Target, a ChrR-like cupin domain-containing protein from Pseudomonadota: MDDHANTGDYATLTITKHERPGFIDPETIPWNPWVMEGTHFRLMDVDVRSGGFTLFLKVDPGTEAPPHGHIGGVQGVILEGGFGYDDDVGKKGDYIREEPAAIHKPDSPNGCVMFAITHGPIVGYNPDGTIAAVVDAKMMYDMAVEAGAADHIEAHWT

Starting minibinder, 83 residues: MSLKEEIVEAAEKDDEELKKELYEKYAKLYKERYEDEKEAVDALEEDLDEMLEELEEEDPELAVRAKIIADVLLFVLRQALAQ

Co-folded model of the target and the binder:
């Protein structure tokens, strides 16, 4: 058996070519107003099947989010400043993990910038417990398109 | 109208007010119909799975949108049961 045939079989592989840029400089995208006063976003990607989305989020000092939950949870990292819940406070470099079932109301006294992946929609609540808004991939994409800030995103909406 | 018909309408119209009305209506309905929280969630999951299976055969693209509505509805029911 010829062992060189195994090392040469790369020639028979079809290497996947990128159909869109594999690297995006978020500094080329302006901060756009988000769903709450004092928040801004740069949308990086959307997941049309889960309704989740990926963004950089900027939170002004003293901003308080309304109570909300994440359908699929959140993963991310704090890039500047911090945010948290009472005595559970994250800072620059910390990994963010938010469980899907929890309703939470974080604050950011000194402001923050973070990178975050939501794995599904966000449900926001009014103080009386009624639904204020549902923020999903389609809504985020439409906002980015309106702002002229979605050219780097490939989304196949149905 | 049935749960399936309402989800399909909300998905086709992409109408946020219809979606919010649907979430609140069916979360209340399932919460009131069952005394046990697990039974309520299991029943809704079963009904949603059946609806999605049917819809995937009929209109796979609409089924993707309907799935997102279904996931939100299930989340809203769980939150209503926790209160």
């Amino acid at each position: 058996m010829d062992d060189h045939a195994n090392t040469g079989d790369y020639a028979t592989l079809t290497i996947t070519k990128h159909e869109r840029p594999g690297f995006i400089d978020p500094e080329t995208i302006p901060w756009n107003p988000w769903v709450m006063e004092g928040t801004h976003f740069r949308l990086m990607d959307v997941d049309v099947r889960s309704g989740g989305f990926t963004l950089f989020l900027k939170v002004d000092p003293g901003t308080e989010a309304p109570p909300h939950g994440h359908i699929g949870g959140v993963q991310g990292v704090i890039l500047e400043g911090g945010f948290g819940y009472d005595d559970d406070v994250g800072k620059k470099g910390d990994y963010i993990r938010e469980e899907p079932a929890a309703i939470h109301k974080p604050d950011s006294p000194n402001g923050c910038v973070m990178f975050a992946i939501t794995h599904g929609p966000i449900v926001g609540y009014n103080p009386d417990g009624t639904i204020a808004a549902v923020v999903d991939a389609k809504m985020m994409y439409d906002m980015a398109v309106e702002a002229g800030a979605a050219d780097h995103i490939e989304a196949h909406w149905t | 109208m049935s749960l399936k018909e309402e989800i399909v309408e909300a998905a086709e119209k992409d109408d946020e007010e219809l979606k919010k009305e649907l979430y609140e209506k069916y979360a209340k309905l399932y919460k009131e119909r069952y005394e046990d929280e697990k039974e309520a969630v299991d029943a809704l999951e079963e009904d949603l799975d059946e609806m999605l299976e049917e819809l995937e055969e009929e209109d796979p693209e609409l089924a993707v949108r309907a799935k997102i509505i279904a996931d939100v509805l299930l989340f809203v029911l769980r939150q209503a049961l926790a209160q």

The binder's helix 4 lies across a largely nonpolar target surface that includes Ile71, Ile103, Pro121 and Tyr125, while helix 2 meets target Ile131 and Val134. All structures and binding outcomes here are computed predictions, not measurements. Each design edits the baseline, the best binder so far.

## Design 1

Q: Ile68, in binder helix 4, rests against target Arg49, Ser50 and Gly51. Does p.Ile68Leu make the binder stickier?

A: No, it is predicted to be less sticky, and Ile68 stays. Leucine keeps only Ser50, suggesting that isoleucine's branching near the backbone fits this stretch better.

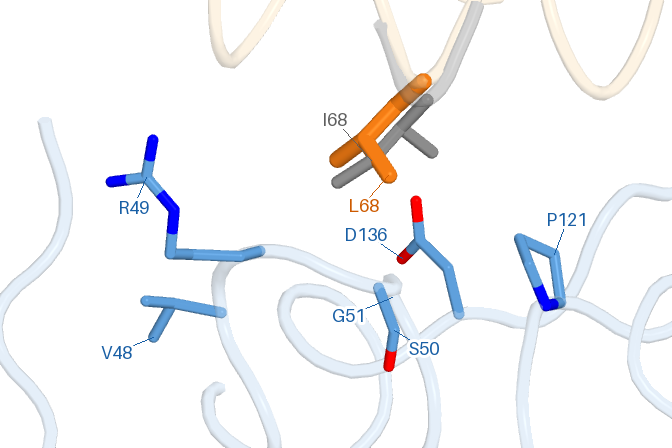
p.Ile68Leu beside target Arg49, Ser50 and Gly51, with the old side chain gray, the new orange and the target blue. Here and below, any dashes link polar atoms that lie close in one sampled model; some don't hold up in repeat predictions, and the text doesn't count them.

## Design 2

Q: Phe75, in binder helix 4, nestles among target Gly69, Ile71, Ala101, Ile103, Val123 and Tyr125. Claim: p.Phe75Tyr improves on the baseline. Agree or disagree?

A: Disagree; predicted binding is about equal, and Phe75 stays. Tyrosine retains Gly69, Ile71 and Val123, so its ring probably does much the same job.

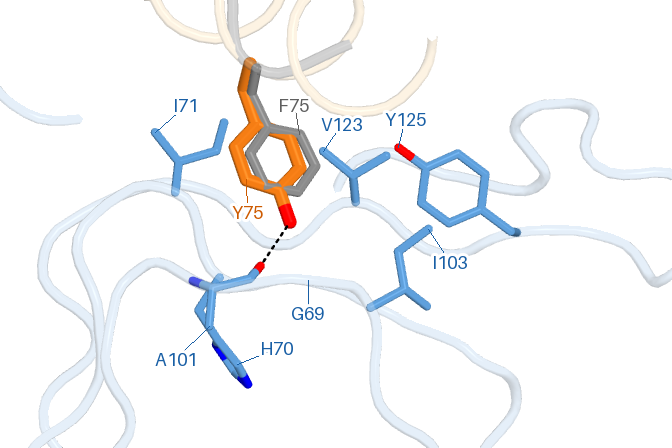
p.Phe75Tyr among target Gly69, Ile71 and Val123.

## Design 3

Q: Glu61, in binder helix 4, touches target Thr158 and hydrogen-bonds to it through its own backbone. Is the p.Glu61Lys variant a stronger binder?

A: No, it is predicted to bind about as well, and is not kept. Lysine preserves these interactions, which apparently do not depend on charge.

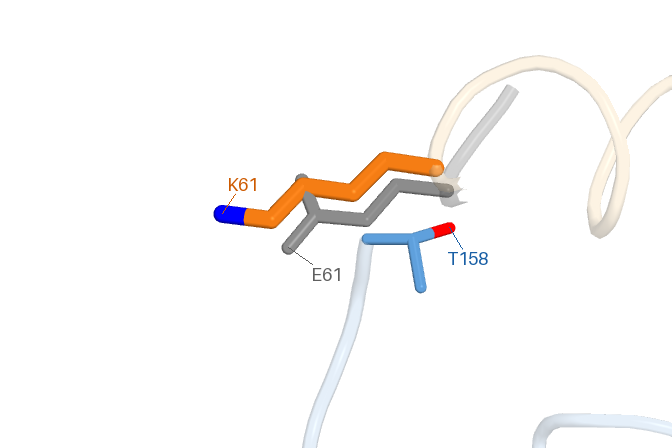
p.Glu61Lys beside target Thr158.

## Design 4

Q: Asp14, in a binder loop, forms a salt bridge with target Lys138. Does the p.Asp14Leu variant hold on more tightly?

A: Seemingly not; its modelled grip stays similar, and Asp14 remains. Leucine lies against target Lys138 and Trp157, and binder Lys19 pairs with target Asp136, perhaps offsetting the lost bridge.

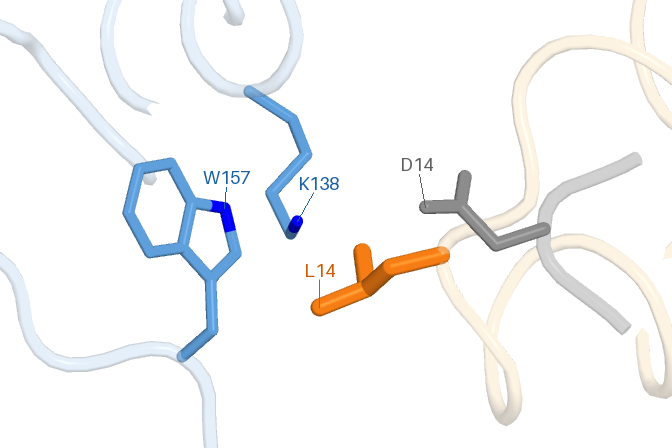
p.Asp14Leu beside target Lys138 and Trp157.

## Design 5

Q: Tyr23, in binder helix 2, touches target Ile131 and Val134; binder Glu61 meets target Thr158, and Phe75 fills its nonpolar pocket. Verdict on p.Tyr23His, p.Glu61Gln and p.Phe75Tyr together?

A: Detrimental in the prediction, so the baseline stands. His23 loses target Val134, Gln61 loses the backbone hydrogen bond, and Tyr75 loses target Ile103 and Tyr125. Since p.Phe75Tyr alone is neutral, the other edits or the combination are likelier causes.

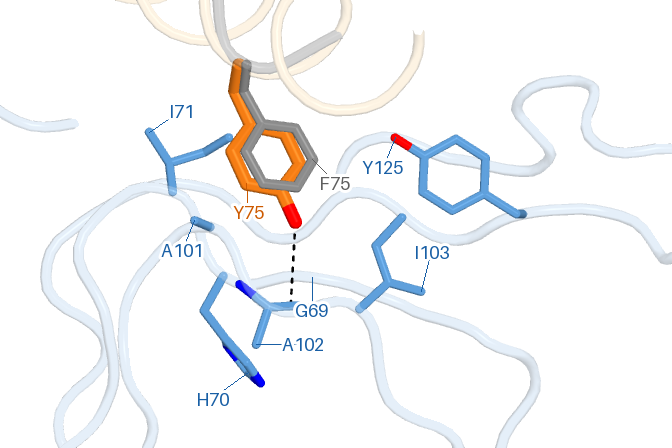
p.Phe75Tyr among target Gly69, Ile71 and Ala101.

## Design 6

Q: Binder Phe75 sits against target Ile71, Val123 and their neighbors. Does p.Phe75Lys make the binder stickier?

A: No, it is predicted to be far less sticky, and is dropped. No reliable bound arrangement emerges. Burying a charge in place of an aromatic ring is probably costly.

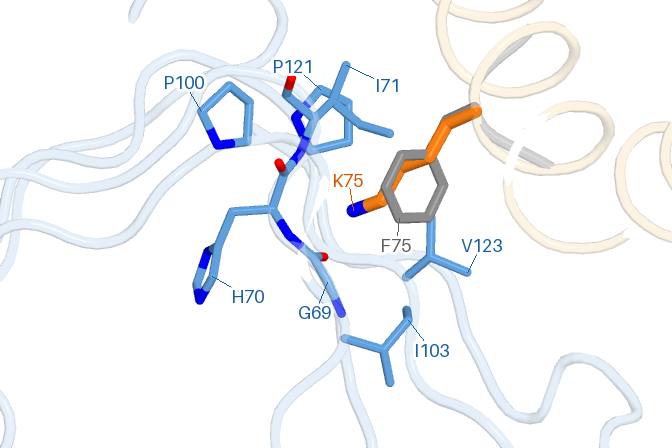
p.Phe75Lys overlaid on the baseline's pose, near target Ile71, Ile103 and Val123.

## Design 7

Q: Gln79, in binder helix 4, touches target Ile103 and hydrogen-bonds to the backbone of Ala101. Claim: p.Gln79Val makes a better binder. Agree or disagree?

A: Agree, it is predicted to bind better and becomes the baseline. Valine gives up the bond but touches target Ile103 and Tyr125. Nonpolar packing seems worth more here than a hydrogen bond that water could also supply.

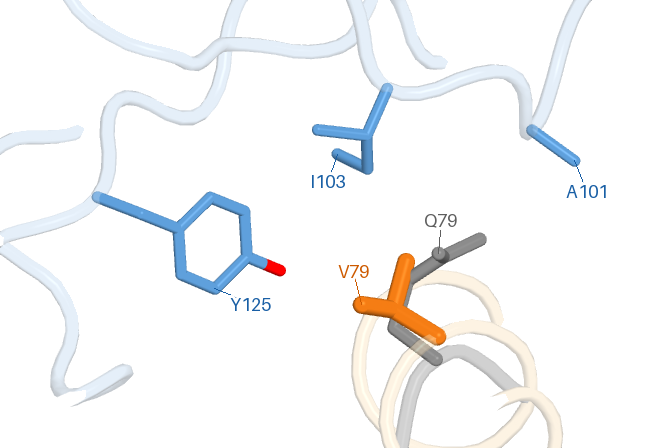
p.Gln79Val beside target Ala101, Ile103 and Tyr125.

## Design 8

Q: Binder Asp14 now only grazes target Lys138; Lys20, in binder helix 2, touches target Ile131 and bonds to its backbone; Phe75 occupies its pocket. Do p.Asp14Gly, p.Lys20Arg and p.Phe75Ile give a stronger binder?

A: No, the prediction is a far weaker one, and none is kept. Gly14 makes no lasting contact, Arg20 loses the hydrogen bond, and Ile75 reaches only target Ala101. The emptied pocket is a plausible cause, though not an isolated one.

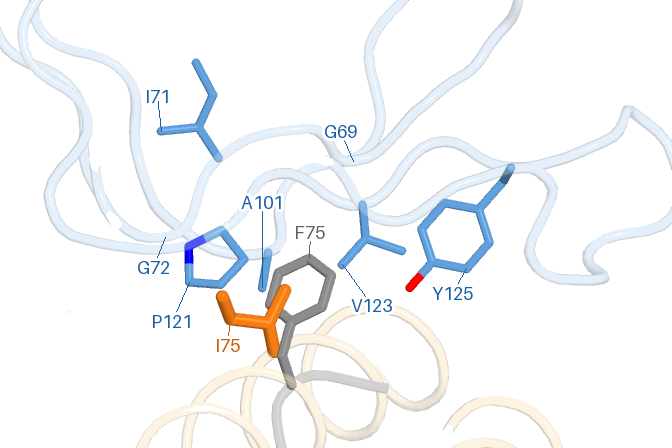
p.Phe75Ile among target Ile71, Ala101 and Val123.

## Design 9

Q: Glu16, in binder helix 2, lies near target Asp136, which is also negative. Does the p.Glu16Gln variant hold on more tightly?

A: Seemingly not; its computed grip is similar, and Glu16 stays. Glutamine hydrogen-bonds to Asp136, and binder Lys19 gains a salt bridge there. Competition from water may limit their worth.

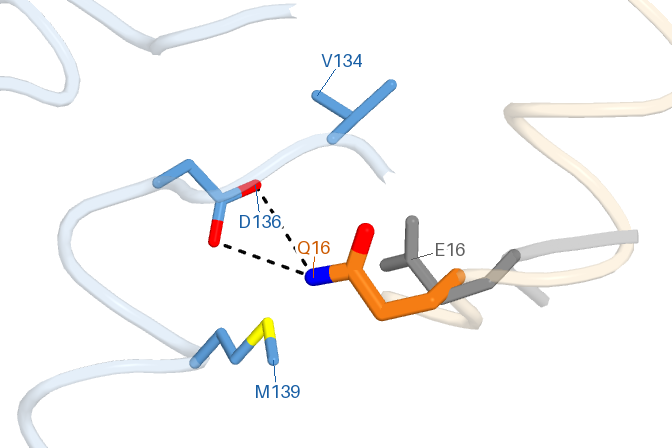
p.Glu16Gln beside target Val134, Asp136 and Met139.

## Design 10

Q: Binder Lys20 leans on target Ile131 and hydrogen-bonds to its backbone. Verdict on p.Lys20Ile?

A: Beneficial for predicted binding, and it joins the baseline. Isoleucine keeps the Ile131 contact without the bond. No new contact explains the gain, but a nonpolar side chain may suit this neighbor better than a flexible, charged one.

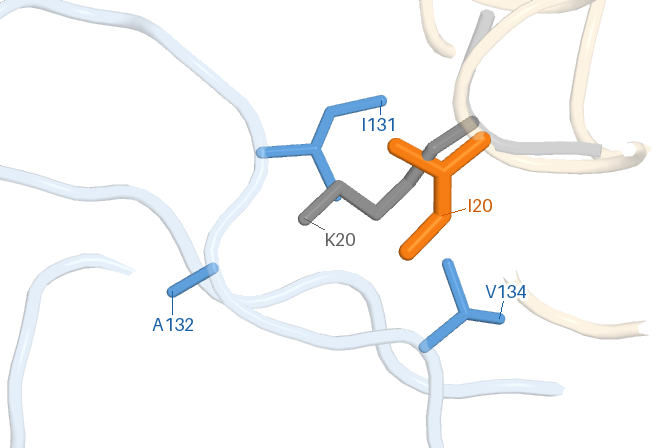
p.Lys20Ile beside target Ile131 and Val134.

## Design 11

Q: Val72, in binder helix 4, touches target Ile71 and Pro121. Does p.Val72Trp make the binder stickier?

A: No, it is modelled as far less sticky, and Val72 stays. The variant cannot be placed with confidence; tryptophan is probably too bulky for the helix to settle.

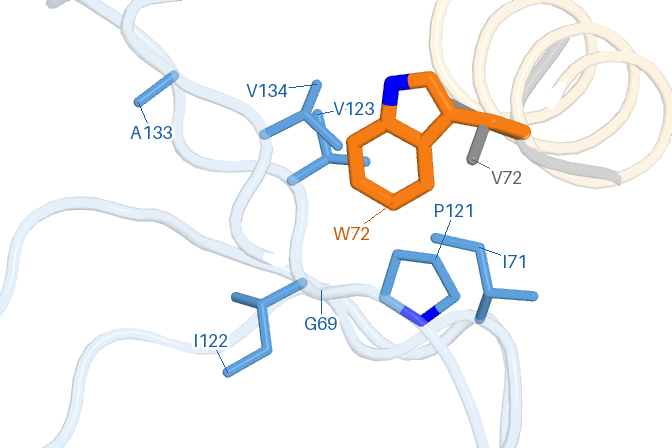
p.Val72Trp overlaid on the baseline's pose, near target Ile71 and Pro121.

## Design 12

Q: Binder Glu16 brushes target Val134, Ile20 meets target Ile131, and Ile68 meets target Arg49 and Ser50. Claim: p.Glu16Ala, p.Ile20Ala and p.Ile68Ala together beat the baseline. Agree or disagree?

A: Disagree; predicted binding is far worse, and the edits are dropped. No dependable complex appears. Alanines likely strip packing from both helices, though their separate effects are unknown.

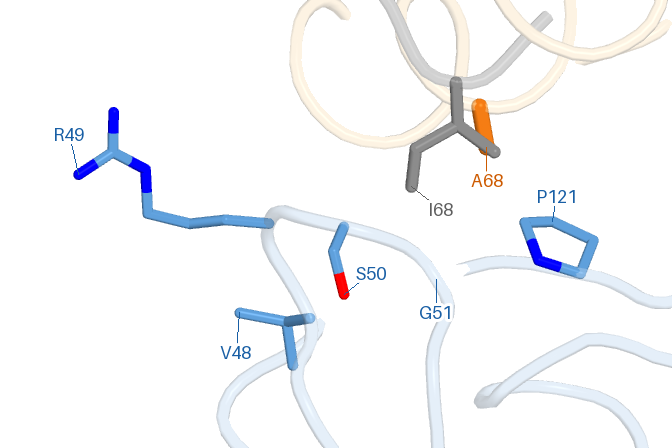
p.Ile68Ala near target Arg49, Ser50 and Gly51.

## Design 13

Q: With Ile20 and Val79 in the binder, Phe75 still has its original pocket contacts. Is the p.Phe75Tyr variant a stronger binder in this setting?

A: No, it is expected to bind about as well, so Phe75 remains. Tyrosine now keeps all those contacts, and its hydroxyl appears tolerated without adding anything.

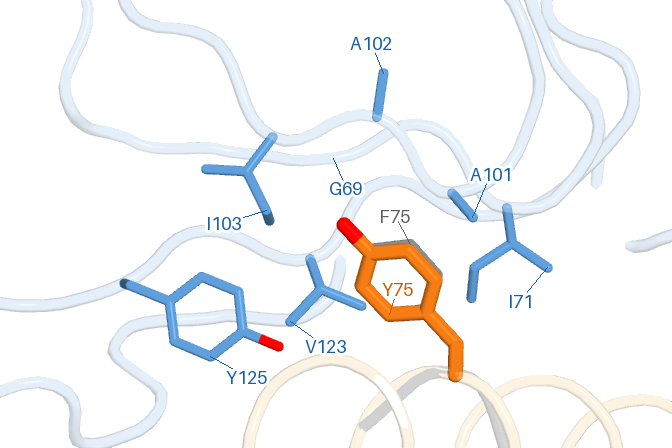
p.Phe75Tyr among target Ile71, Ile103, Val123 and Tyr125.

## Design 14

Q: Binder Glu16 skims target Val134, Glu61 touches target Thr158, and Phe75 sits in its pocket. With p.Glu16Pro, p.Glu61Phe and p.Phe75Lys, does the binder hold on more tightly?

A: Seemingly not; its predicted grip loosens greatly, and the baseline stands. Pro16 has no stable contact, Phe61 still meets Thr158, and Lys75 keeps only target Ile71 and Ala101. Given design 6, the lysine could alone account for this.

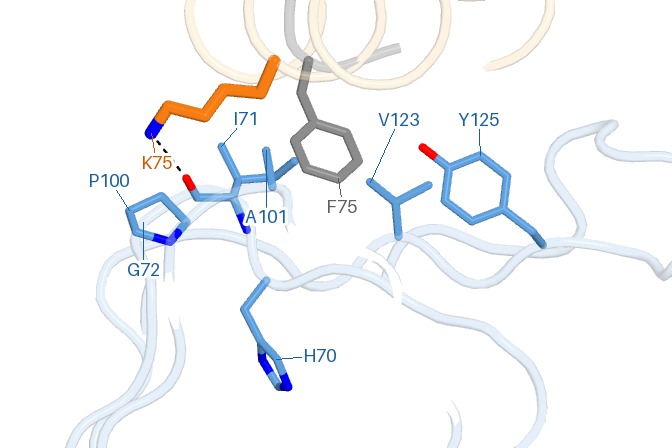
p.Phe75Lys among target Ile71, Ala101 and Tyr125.

## Design 15

Q: Binder Asp14, Glu16 and Arg65 (helix 4) make only glancing contact with target Lys138, Val134 and Thr158, respectively. Verdict on p.Asp14His, p.Glu16Gln and p.Arg65Glu?

A: Beneficial as predicted binding goes, and all enter the baseline. His14 rests on target Lys138 and Trp157 and hydrogen-bonds to the Thr158 backbone. Gln16 bonds to target Asp136 and the Val134 backbone. Binder Lys19 also pairs with Asp136, although Glu65 brings a like charge close to it. The new polar network may explain the gain, but no single edit can take credit, and p.Glu16Gln alone is neutral in design 9.

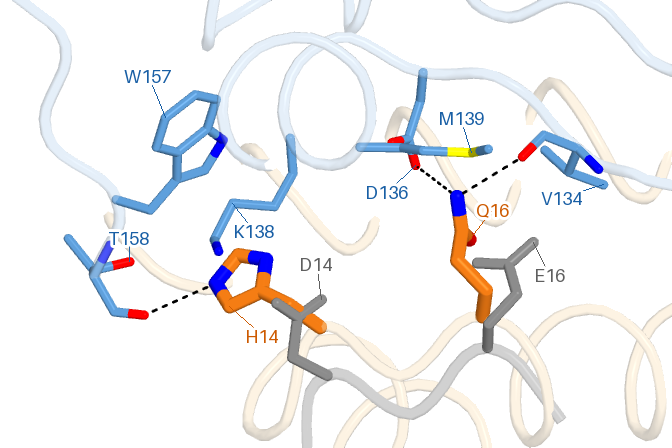
p.Glu16Gln and p.Asp14His beside target Val134, Asp136, Lys138, Trp157 and Thr158.

## Design 16

Q: Glu12, in binder helix 1, grazes target Thr158; binder Ile20 touches target Ile131 and Val134; Val76, in binder helix 4, also meets Ile131. Do p.Glu12Pro, p.Ile20Leu and p.Val76Pro make the binder stickier?

A: No, it is computed to be less sticky, and none is kept. Pro12 makes no steady contact, while Leu20 and Pro76 touch only Ile131. Binder Gln16 and Glu24 lose their bonds to the target backbone. The prolines may distort their helices, though leucine could contribute too.

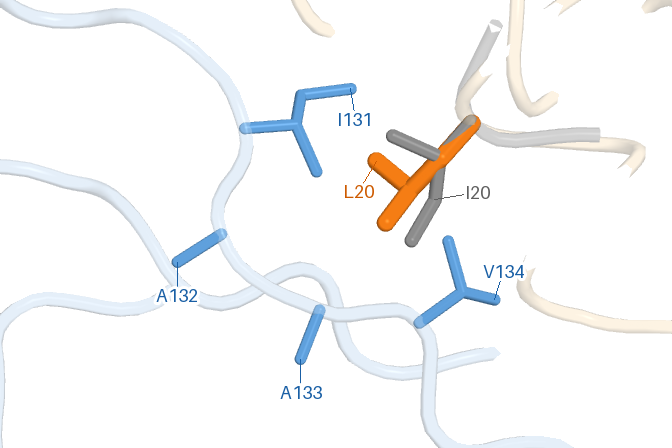
p.Ile20Leu beside target Ile131 and Val134.

## What the predictions favor

Design 15 is the best overall and is predicted to bind far better than the start. It carries p.Asp14His, p.Glu16Gln, p.Lys20Ile, p.Arg65Glu and p.Gln79Val.

Final sequence: MSLKEEIVEAAEKHDQELKIELYEKYAKLYKERYEDEKEAVDALEEDLDEMLEELEEEDPELAVEAKIIADVLLFVLRVALAQ

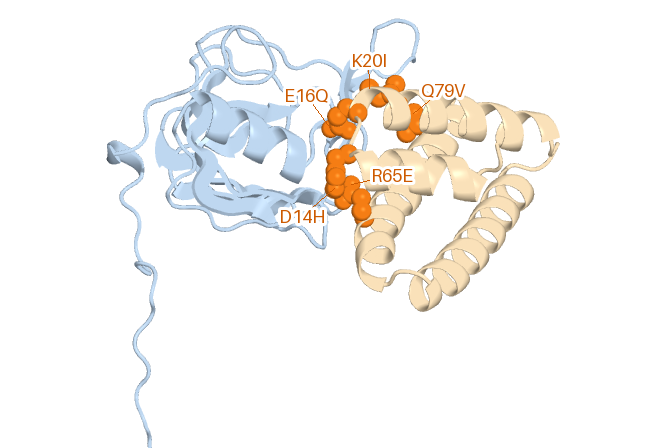
The final complex, with the target pale blue, the binder pale orange and side chains that differ from the start as orange spheres.

The predictions favor a closely fitted nonpolar core. On binder helix 4, that means phenylalanine or tyrosine at 75 for the pocket around target Ile71 and Val123, compact valines at 72 and 79, and isoleucine at 68. On helix 2, Ile20 and Tyr23 cover target Ile131 and Val134.

At the rim, binder His14, Gln16 and Glu65 are favored as a set near target Asp136 and Lys138, while the charge at binder position 61 seems to matter little. The predictions argue against lysine at 75, great bulk at 72 and leucine at 68. Less certainly, because the evidence comes from combined edits, they also discourage trimming the interface isoleucines to alanine or placing prolines within the helices.